Interviewer: The target is a barstar (barnase inhibitor) domain-containing protein from Streptomyces, possibly just one domain of it: MSEFWESWVDPGDVISGLPLDPYFVHERRRREVVEEMARAGFDVQEVDLSGITTERELLVMLGRSFSAPDYYGKNWDALRDVLFEQGGRAAFRIALVFSSSDAFLRAQTHGFVRSVTLLQMLARDLSDVDEGCGQLEIFYLADWE

The starting design is a 73-residue minibinder: MKKKITKEQQEDVKEFVKNLVEKVKEEGGYNLKALDQILDPAKKFMSASEDEEAKEAFEEIYNEGKEVIKKLQ

Co-folded model of the target and the binder:
């Protein structure tokens, strides 16, 4: 049994007053989220969604954040393969911190909703392997007002 | 390109919002302002549906979400 599962880090234990996932957090807490998750051992990846108008554009940005190989197909199956390959080499903890999430929500509501759902499923899939592949936590920052 | 939302897209949006509203009702600690800002774009998206039953079903979820926000704010 992997040591990774015995060291699972609940973001709710790290960040005070964190809502339940999906983590829709006010932008003013950005520094707190980044600093606390980094202190808890997460590789923090900040991604600005202000210019995103499609699901494919998000997948391009995520490929960069995860250093995807040149043959990365810019789809959800390909992103899954990238993260599973990384986790197969060494278990990881990544915190994706999306800023301006409301911009993507308004630009393409279905794409936003599907992205939130599929990222949550991906995080679950990564955690389901026998030895633990990785922990992925996603924060959707915006001026939620 | 003519916009026509698919049945799958309608279900994705409906299920997402339904689950979010239920989570707020059950847990009480969810981000009410985020829910509020999600409800209106979701309704706008669903308004393009040609499926009147789907729009009516979503309207019920939308109204429930707004009611929950009102009671918990």

Where do they meet?

Designer: The binder's first helix lies against target H110, V113 and V116 and reaches D21. Its connecting loop meets target L20, P22 and F24, and its second helix covers target L105, T109 and W144. All structures and binding outcomes here are computed, not measured. Each step edits the parent, meaning the best design so far.

Interviewer: What happens with Q9->S/N31->A?

Designer: Predicted binding is far weaker. In the parent, binder Q9 rests against target H110, while loop residue N31 touches target F24 and hydrogen-bonds to its backbone. Serine has less reach, and alanine has no side-chain bonding group. The variant cannot be placed reliably, so its contacts are unknown.

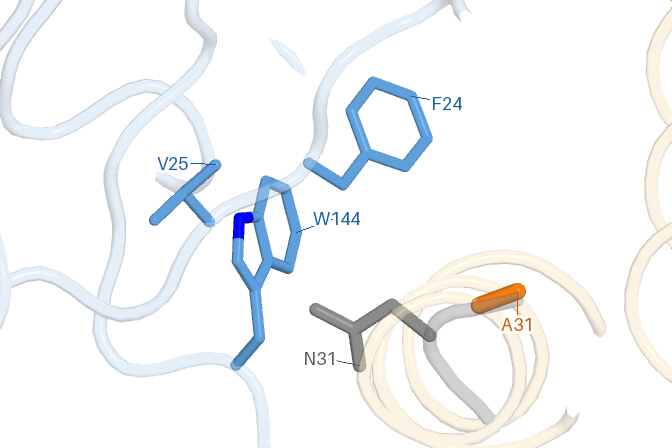
N31->A near target F24, V25 and W144, with the old side chain gray, the new one orange and target residues blue. Each close-up shows one of several predicted models, with close polar atoms joined by dashes; the discussion ignores those that don't recur across predictions.

Interviewer: And V13->E/F45->L?

Designer: Predicted affinity falls sharply. Binder V13 and F45, on different helices, both contact target H110, and F45 also covers T109. No dependable binding mode emerges, but adding a charge and removing an aromatic ring plausibly disrupts this snug patch.

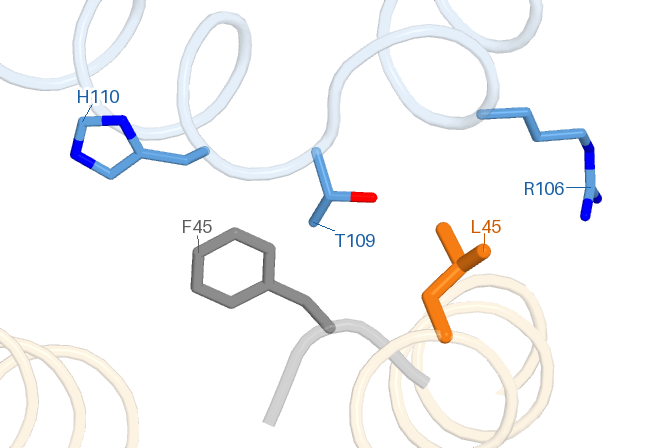
F45->L near target R106, T109 and H110, with the variant laid onto the earlier design's pose.

Interviewer: What about G29->A/A34->V?

Designer: The design is predicted to bind worse. Binder position 29, in the loop, gives up a faint contact with target P19. Valine at 34 still meets target F24 and W144, but the binder's K23 salt bridge to target D21 and Q37 hydrogen bond to target R106 disappear. A branched side chain or a stiffer loop may shift the fit.

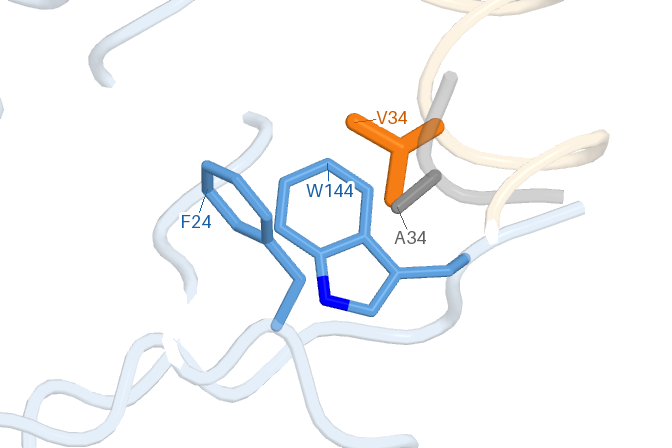
A34->V beside target F24 and W144.

Interviewer: How does F16->M/L20->Q fare?

Designer: The modelled interaction gets much weaker. Binder F16, in the first helix, covers target V113 and V116; methionine keeps V113 but trades V116 for R114. Binder position 20 loses its light touch on target F24. A flexible chain may cover the valines less well than a ring, and glutamine brings polarity to a greasy area.

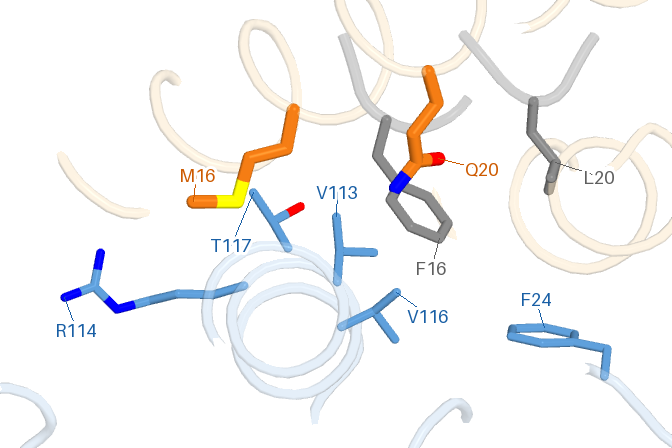
F16->M/L20->Q near target F24, V113, R114 and V116.

Interviewer: What does A34->L/P41->Y do?

Designer: This is expected to be a far weaker binder. In the parent's second helix, A34 fits against target F24 and W144, and P41 against target L105. Both replacements are much larger, so crowding is a reasonable guess, though the variant's placement is too uncertain to show it.

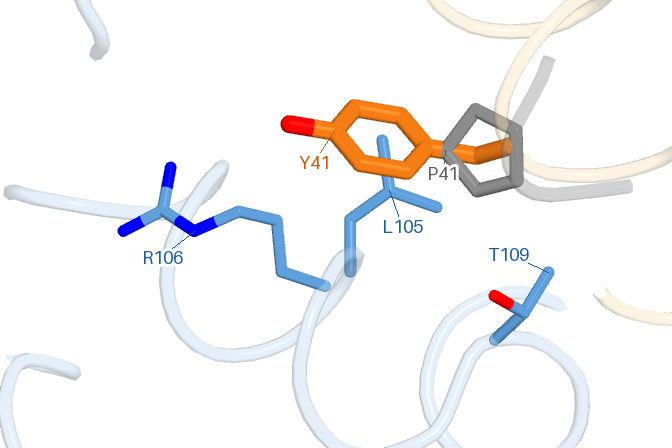
P41->Y near target L105, R106 and T109.

Interviewer: And K23->Q/D36->N?

Designer: Predicted affinity rises, and this becomes the parent. Binder Q23 gives up lysine's salt bridge with target D21, but keeps the hydrogen bond to its backbone and adds contact with target L20. Binder D36 has no lasting contact, whereas N36 hydrogen-bonds to the backbone of target E145. Removing a negative charge near the target's acidic tail may help, though the edits' shares cannot be separated.

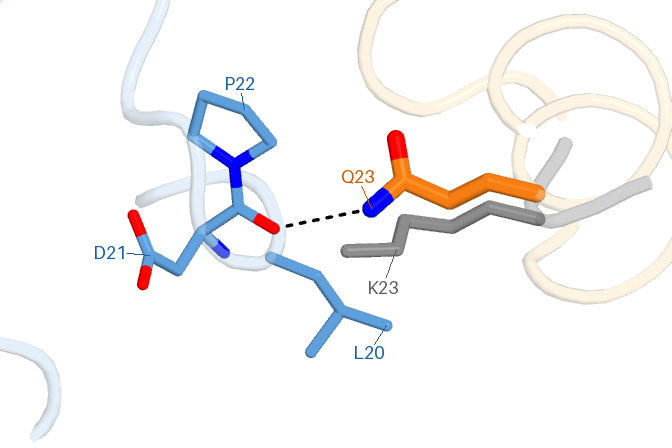
K23->Q beside target L20, D21 and P22.

Interviewer: What comes of Q9->H/Y30->W?

Designer: Predicted binding is much weaker. Binder H9 still meets target H110. In the loop, Y30 touches target P19, while tryptophan spreads across target G17, L18, P19, V25 and R29. Meanwhile binder N31 loses its hydrogen bond to the target's P22 backbone, and binder P41 leaves target T109. The bigger ring may gain surface by unseating its neighbours.

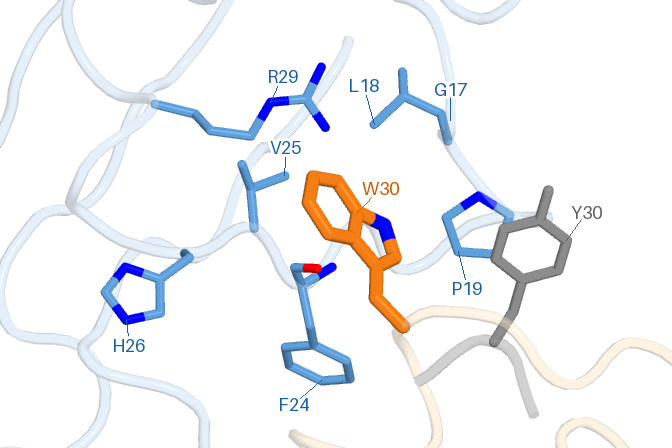
Y30->W among target G17, L18, P19, V25 and R29.

Interviewer: How about N36->H/Q37->S?

Designer: The modelled interaction gets stronger, so both edits carry into a new parent. Binder H36 keeps the hydrogen bond to target E145's backbone and also lies against that residue. S37 stays on target W144, with its hydrogen bond going to the E145 backbone where glutamine's goes to D143. Binder Y30 also gains bonds to the target's L20 and P22 backbone. Together, the edits may seat the second helix more closely against the target's tail.

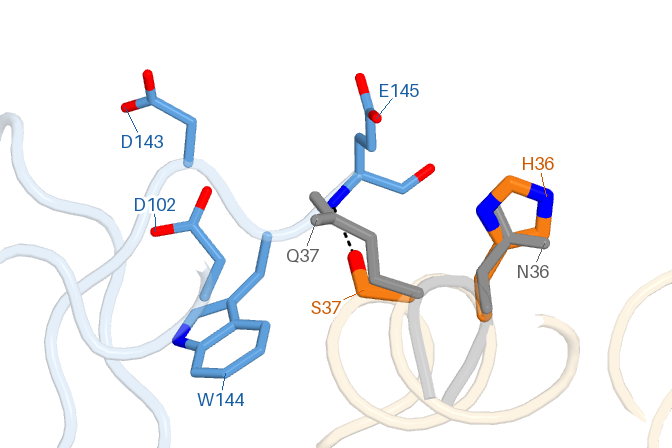
N36->H/Q37->S beside target D143, W144 and E145.

Interviewer: What follows from F16->L/K33->L?

Designer: The variant is predicted to bind far worse. Binder L16 still reaches target V113 and V116. Binder K33 lies along target W144 and E145, close to the like-charged R28; leaving that repulsion behind, leucine meets target F24, H26 and W144. Binder Y30 loses its bonds to the target backbone. The smaller side chain at 16 or the lost E145 contact could be responsible.

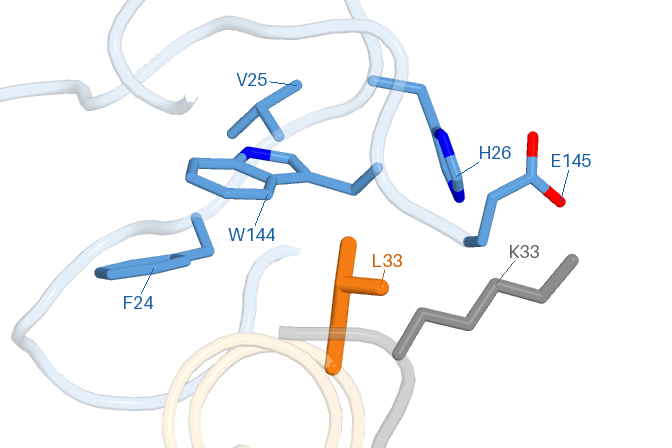
K33->L near target F24, H26, W144 and E145.

Interviewer: And Y30->W/N31->V?

Designer: Predicted affinity falls steeply. Binder W30 leaves tyrosine's place along target L18 to P22 for target H26 and R28. Binder V31 touches target P19, giving up asparagine's contact with F24 and hydrogen bond to the P22 backbone. Valine's side chain cannot make that bond, and the loop appears to settle differently.

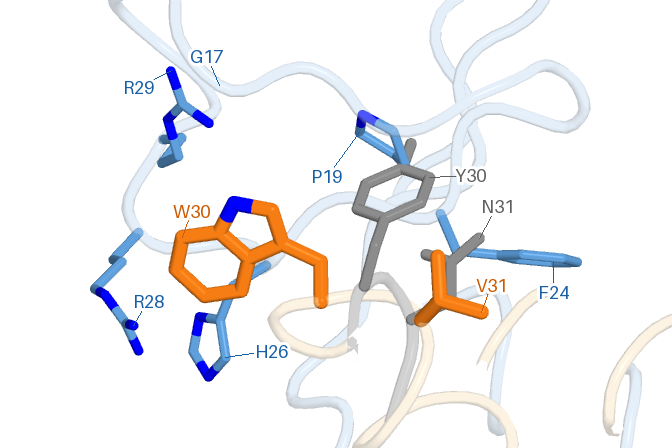
Y30->W/N31->V near target P19, F24, H26 and R28, with the old binder laid onto the new pose.

Interviewer: What is the result of I38->T/P41->D?

Designer: It is expected to be a much weaker binder. In the parent, I38 and P41 both cover target L105. Threonine only grazes it, while aspartate sits against L105 and R106 without a salt bridge. The likely cost is poorer nonpolar cover and a charge beside a leucine.

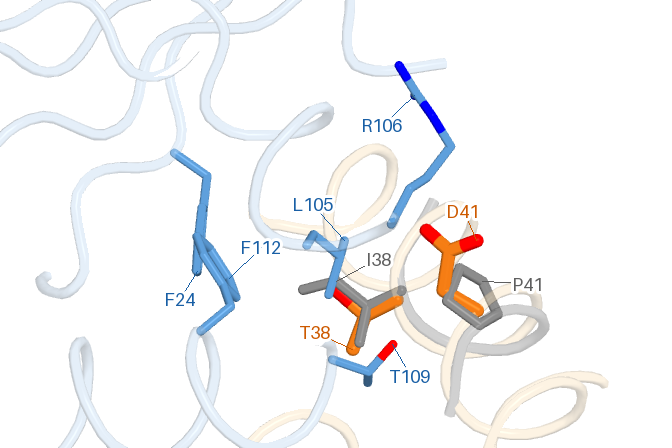
I38->T/P41->D near target L105, R106 and T109.

Interviewer: What about E27->A/A34->S?

Designer: Predicted binding is weaker. Binder E27 leans on target L20, which alanine hardly reaches. Binder S34 retains the contacts with target F24 and W144, but brings a hydroxyl to those aromatic rings. The lost reach or the added polarity could explain the decline.

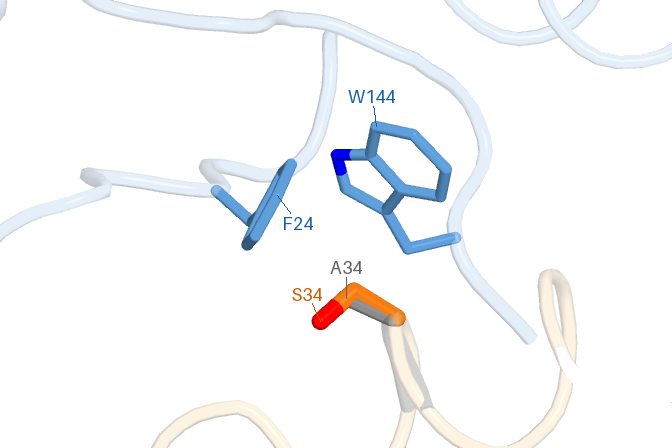
A34->S beside target F24 and W144.

Interviewer: How does D12->N/F16->Y turn out?

Designer: The modelled interaction gets far weaker. Binder D12 touches and hydrogen-bonds to target H110; asparagine loses both interactions and only brushes target V113. Binder Y16 keeps target V113 but loses V116, perhaps because its hydroxyl suits this nonpolar patch poorly.

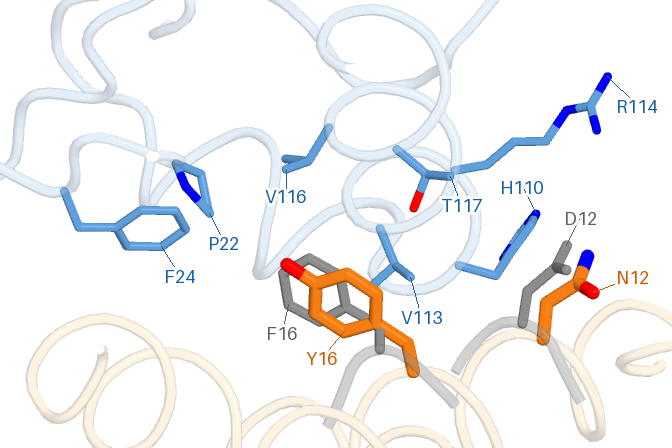
D12->N/F16->Y near target H110, V113 and V116.

Interviewer: And D12->E/F16->Y?

Designer: Predicted affinity again falls a long way. Binder E12 trades target H110 for a salt bridge with R114. This time Y16 touches both target valines, so losing V116 cannot explain both results. The two variants share the tyrosine, the missing H110 bond and the loss of binder Y30's bonds to the target backbone, leaving the cause unresolved.

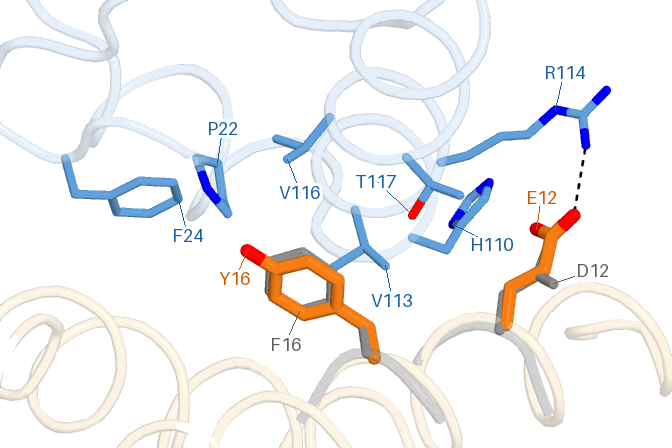
D12->E/F16->Y near target H110, V113, R114 and V116.

Interviewer: What does E8->W/A42->G give?

Designer: Predicted binding is essentially unchanged, and the parent stays. Binder E8 forms a salt bridge with target R114, whereas tryptophan finds no lasting partner. Position 42 only skims target T109, as alanine or glycine. The salt bridge seems dispensable, perhaps because water competes for charges at an interface's edge.

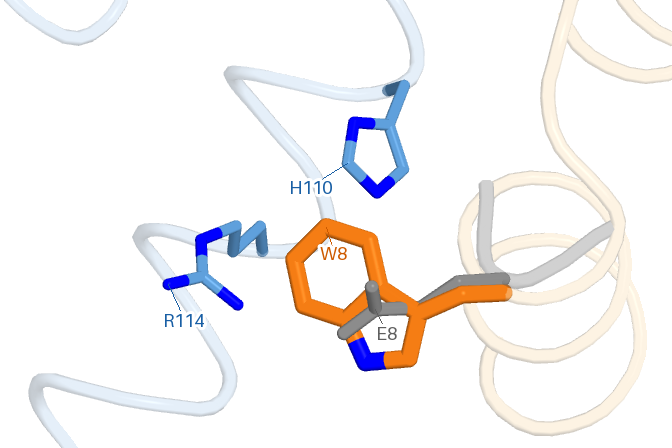
E8->W near target H110 and R114.

Interviewer: And I38->L/A42->L?

Designer: The design is predicted to bind much worse. In the parent, I38 sits on target L105 and A42 just reaches target T109. Leucine changes the branching at one and adds bulk at the other. With no trustworthy placement for the variant, a poor steric fit is only an inference.

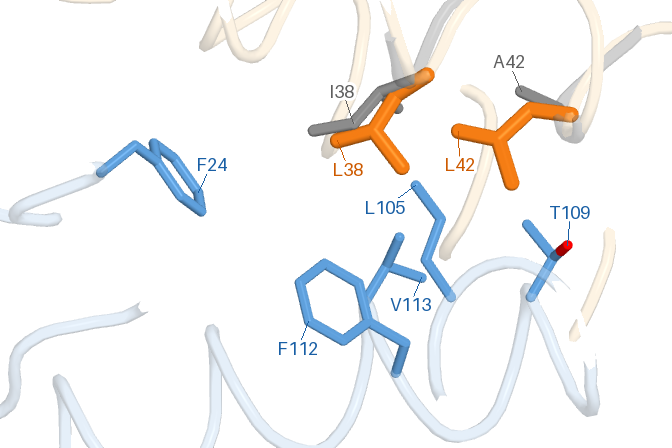
I38->L/A42->L near target L105, T109 and F112, with the variant laid onto the earlier design's pose.

Interviewer: What happens with Q9->E/A34->G?

Designer: Predicted binding is far weaker. Binder E9 remains against target H110. Without alanine's methyl group, G34 loses target W144 and scarcely meets F24, and binder N31 also leaves F24. Glycine may leave a gap and loosen the helix, though the new charge at 9 could contribute.

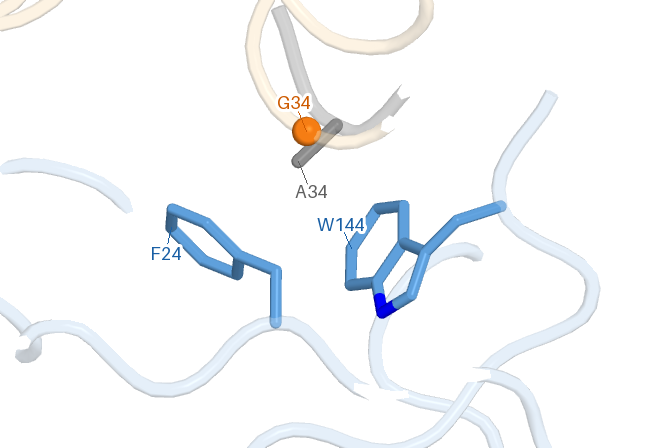
A34->G beside target F24 and W144.

Interviewer: How about Y30->E/N31->A?

Designer: The modelled interaction gets weaker. Binder E30 keeps target P19 and hydrogen-bonds to the H26 backbone, but abandons tyrosine's bonds to the L20 and P22 backbone. Binder A31 holds no lasting contact, losing both target P22 and F24. The loop seems less well anchored.

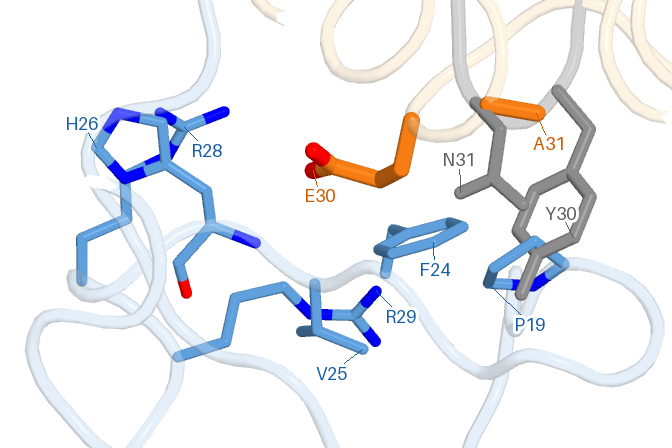
Y30->E/N31->A near target P19, F24 and H26, with the old binder laid onto the new pose.

Interviewer: And K3->E/Y30->S?

Designer: Predicted affinity holds about level, so the parent is kept. Binder position 3 stays off the target either way. S30 loses the ring's contacts but retains a hydrogen bond to the target's L20 backbone, while binder N31 gains a bond there and touches target P19. The ring appears replaceable, possibly because N31 compensates. That also cautions against blaming earlier declines on lost Y30 contacts alone.

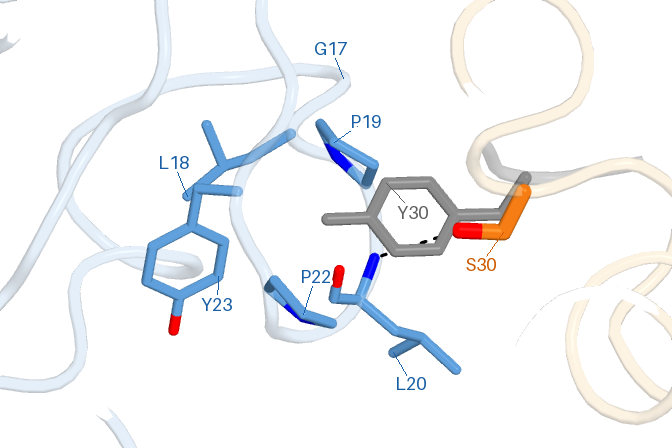
Y30->S near target L18, P19, L20 and P22.

Interviewer: Which design is best overall?

Designer: The one carrying K23->Q/D36->H/Q37->S. It is predicted to bind far better than the starting design, and its modelled interface is a confident one. Its sequence is: MKKKITKEQQEDVKEFVKNLVEQVKEEGGYNLKALHSILDPAKKFMSASEDEEAKEAFEEIYNEGKEVIKKLQ

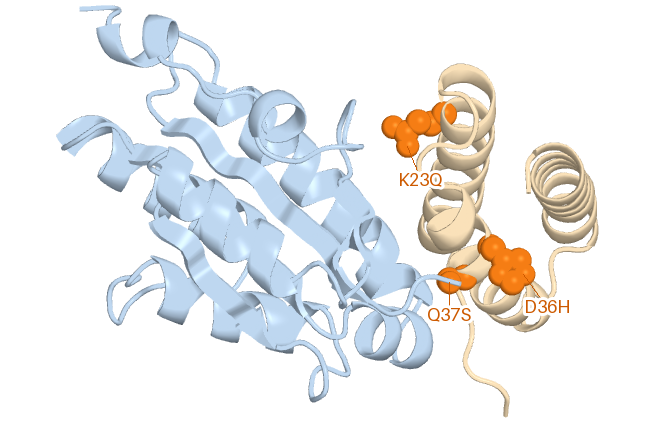
The whole final complex, with the target pale blue, the binder pale orange and side chains that differ from the start as orange spheres.

Interviewer: What does this target want from a binder?

Designer: Since the edits come in pairs, preferences at single positions are inferences. The predictions favor close nonpolar cover: binder F16 over target V113 and V116, I38 and P41 over target L105, and V13 and F45 around target H110. Binder Q9 and the hydrogen-bonding D12 complete that H110 patch. Against target F24 and W144, alanine looks best at binder position 34, as every variant with something larger, smaller or more polar there is predicted to bind worse.

They also favor polar side chains that hydrogen-bond to the target's backbone: binder Q23 to D21, N31 to P22, and H36 and S37 to E145. Binder position 30 accommodates tyrosine or serine, each bonding to the target's L20 backbone. Salt bridges to target D21 and R114 appear optional.

They argue against tryptophan at binder position 30, replacing F16 or N31, adding bulk around 34, 41 and 42, and putting polar or charged groups against target L105.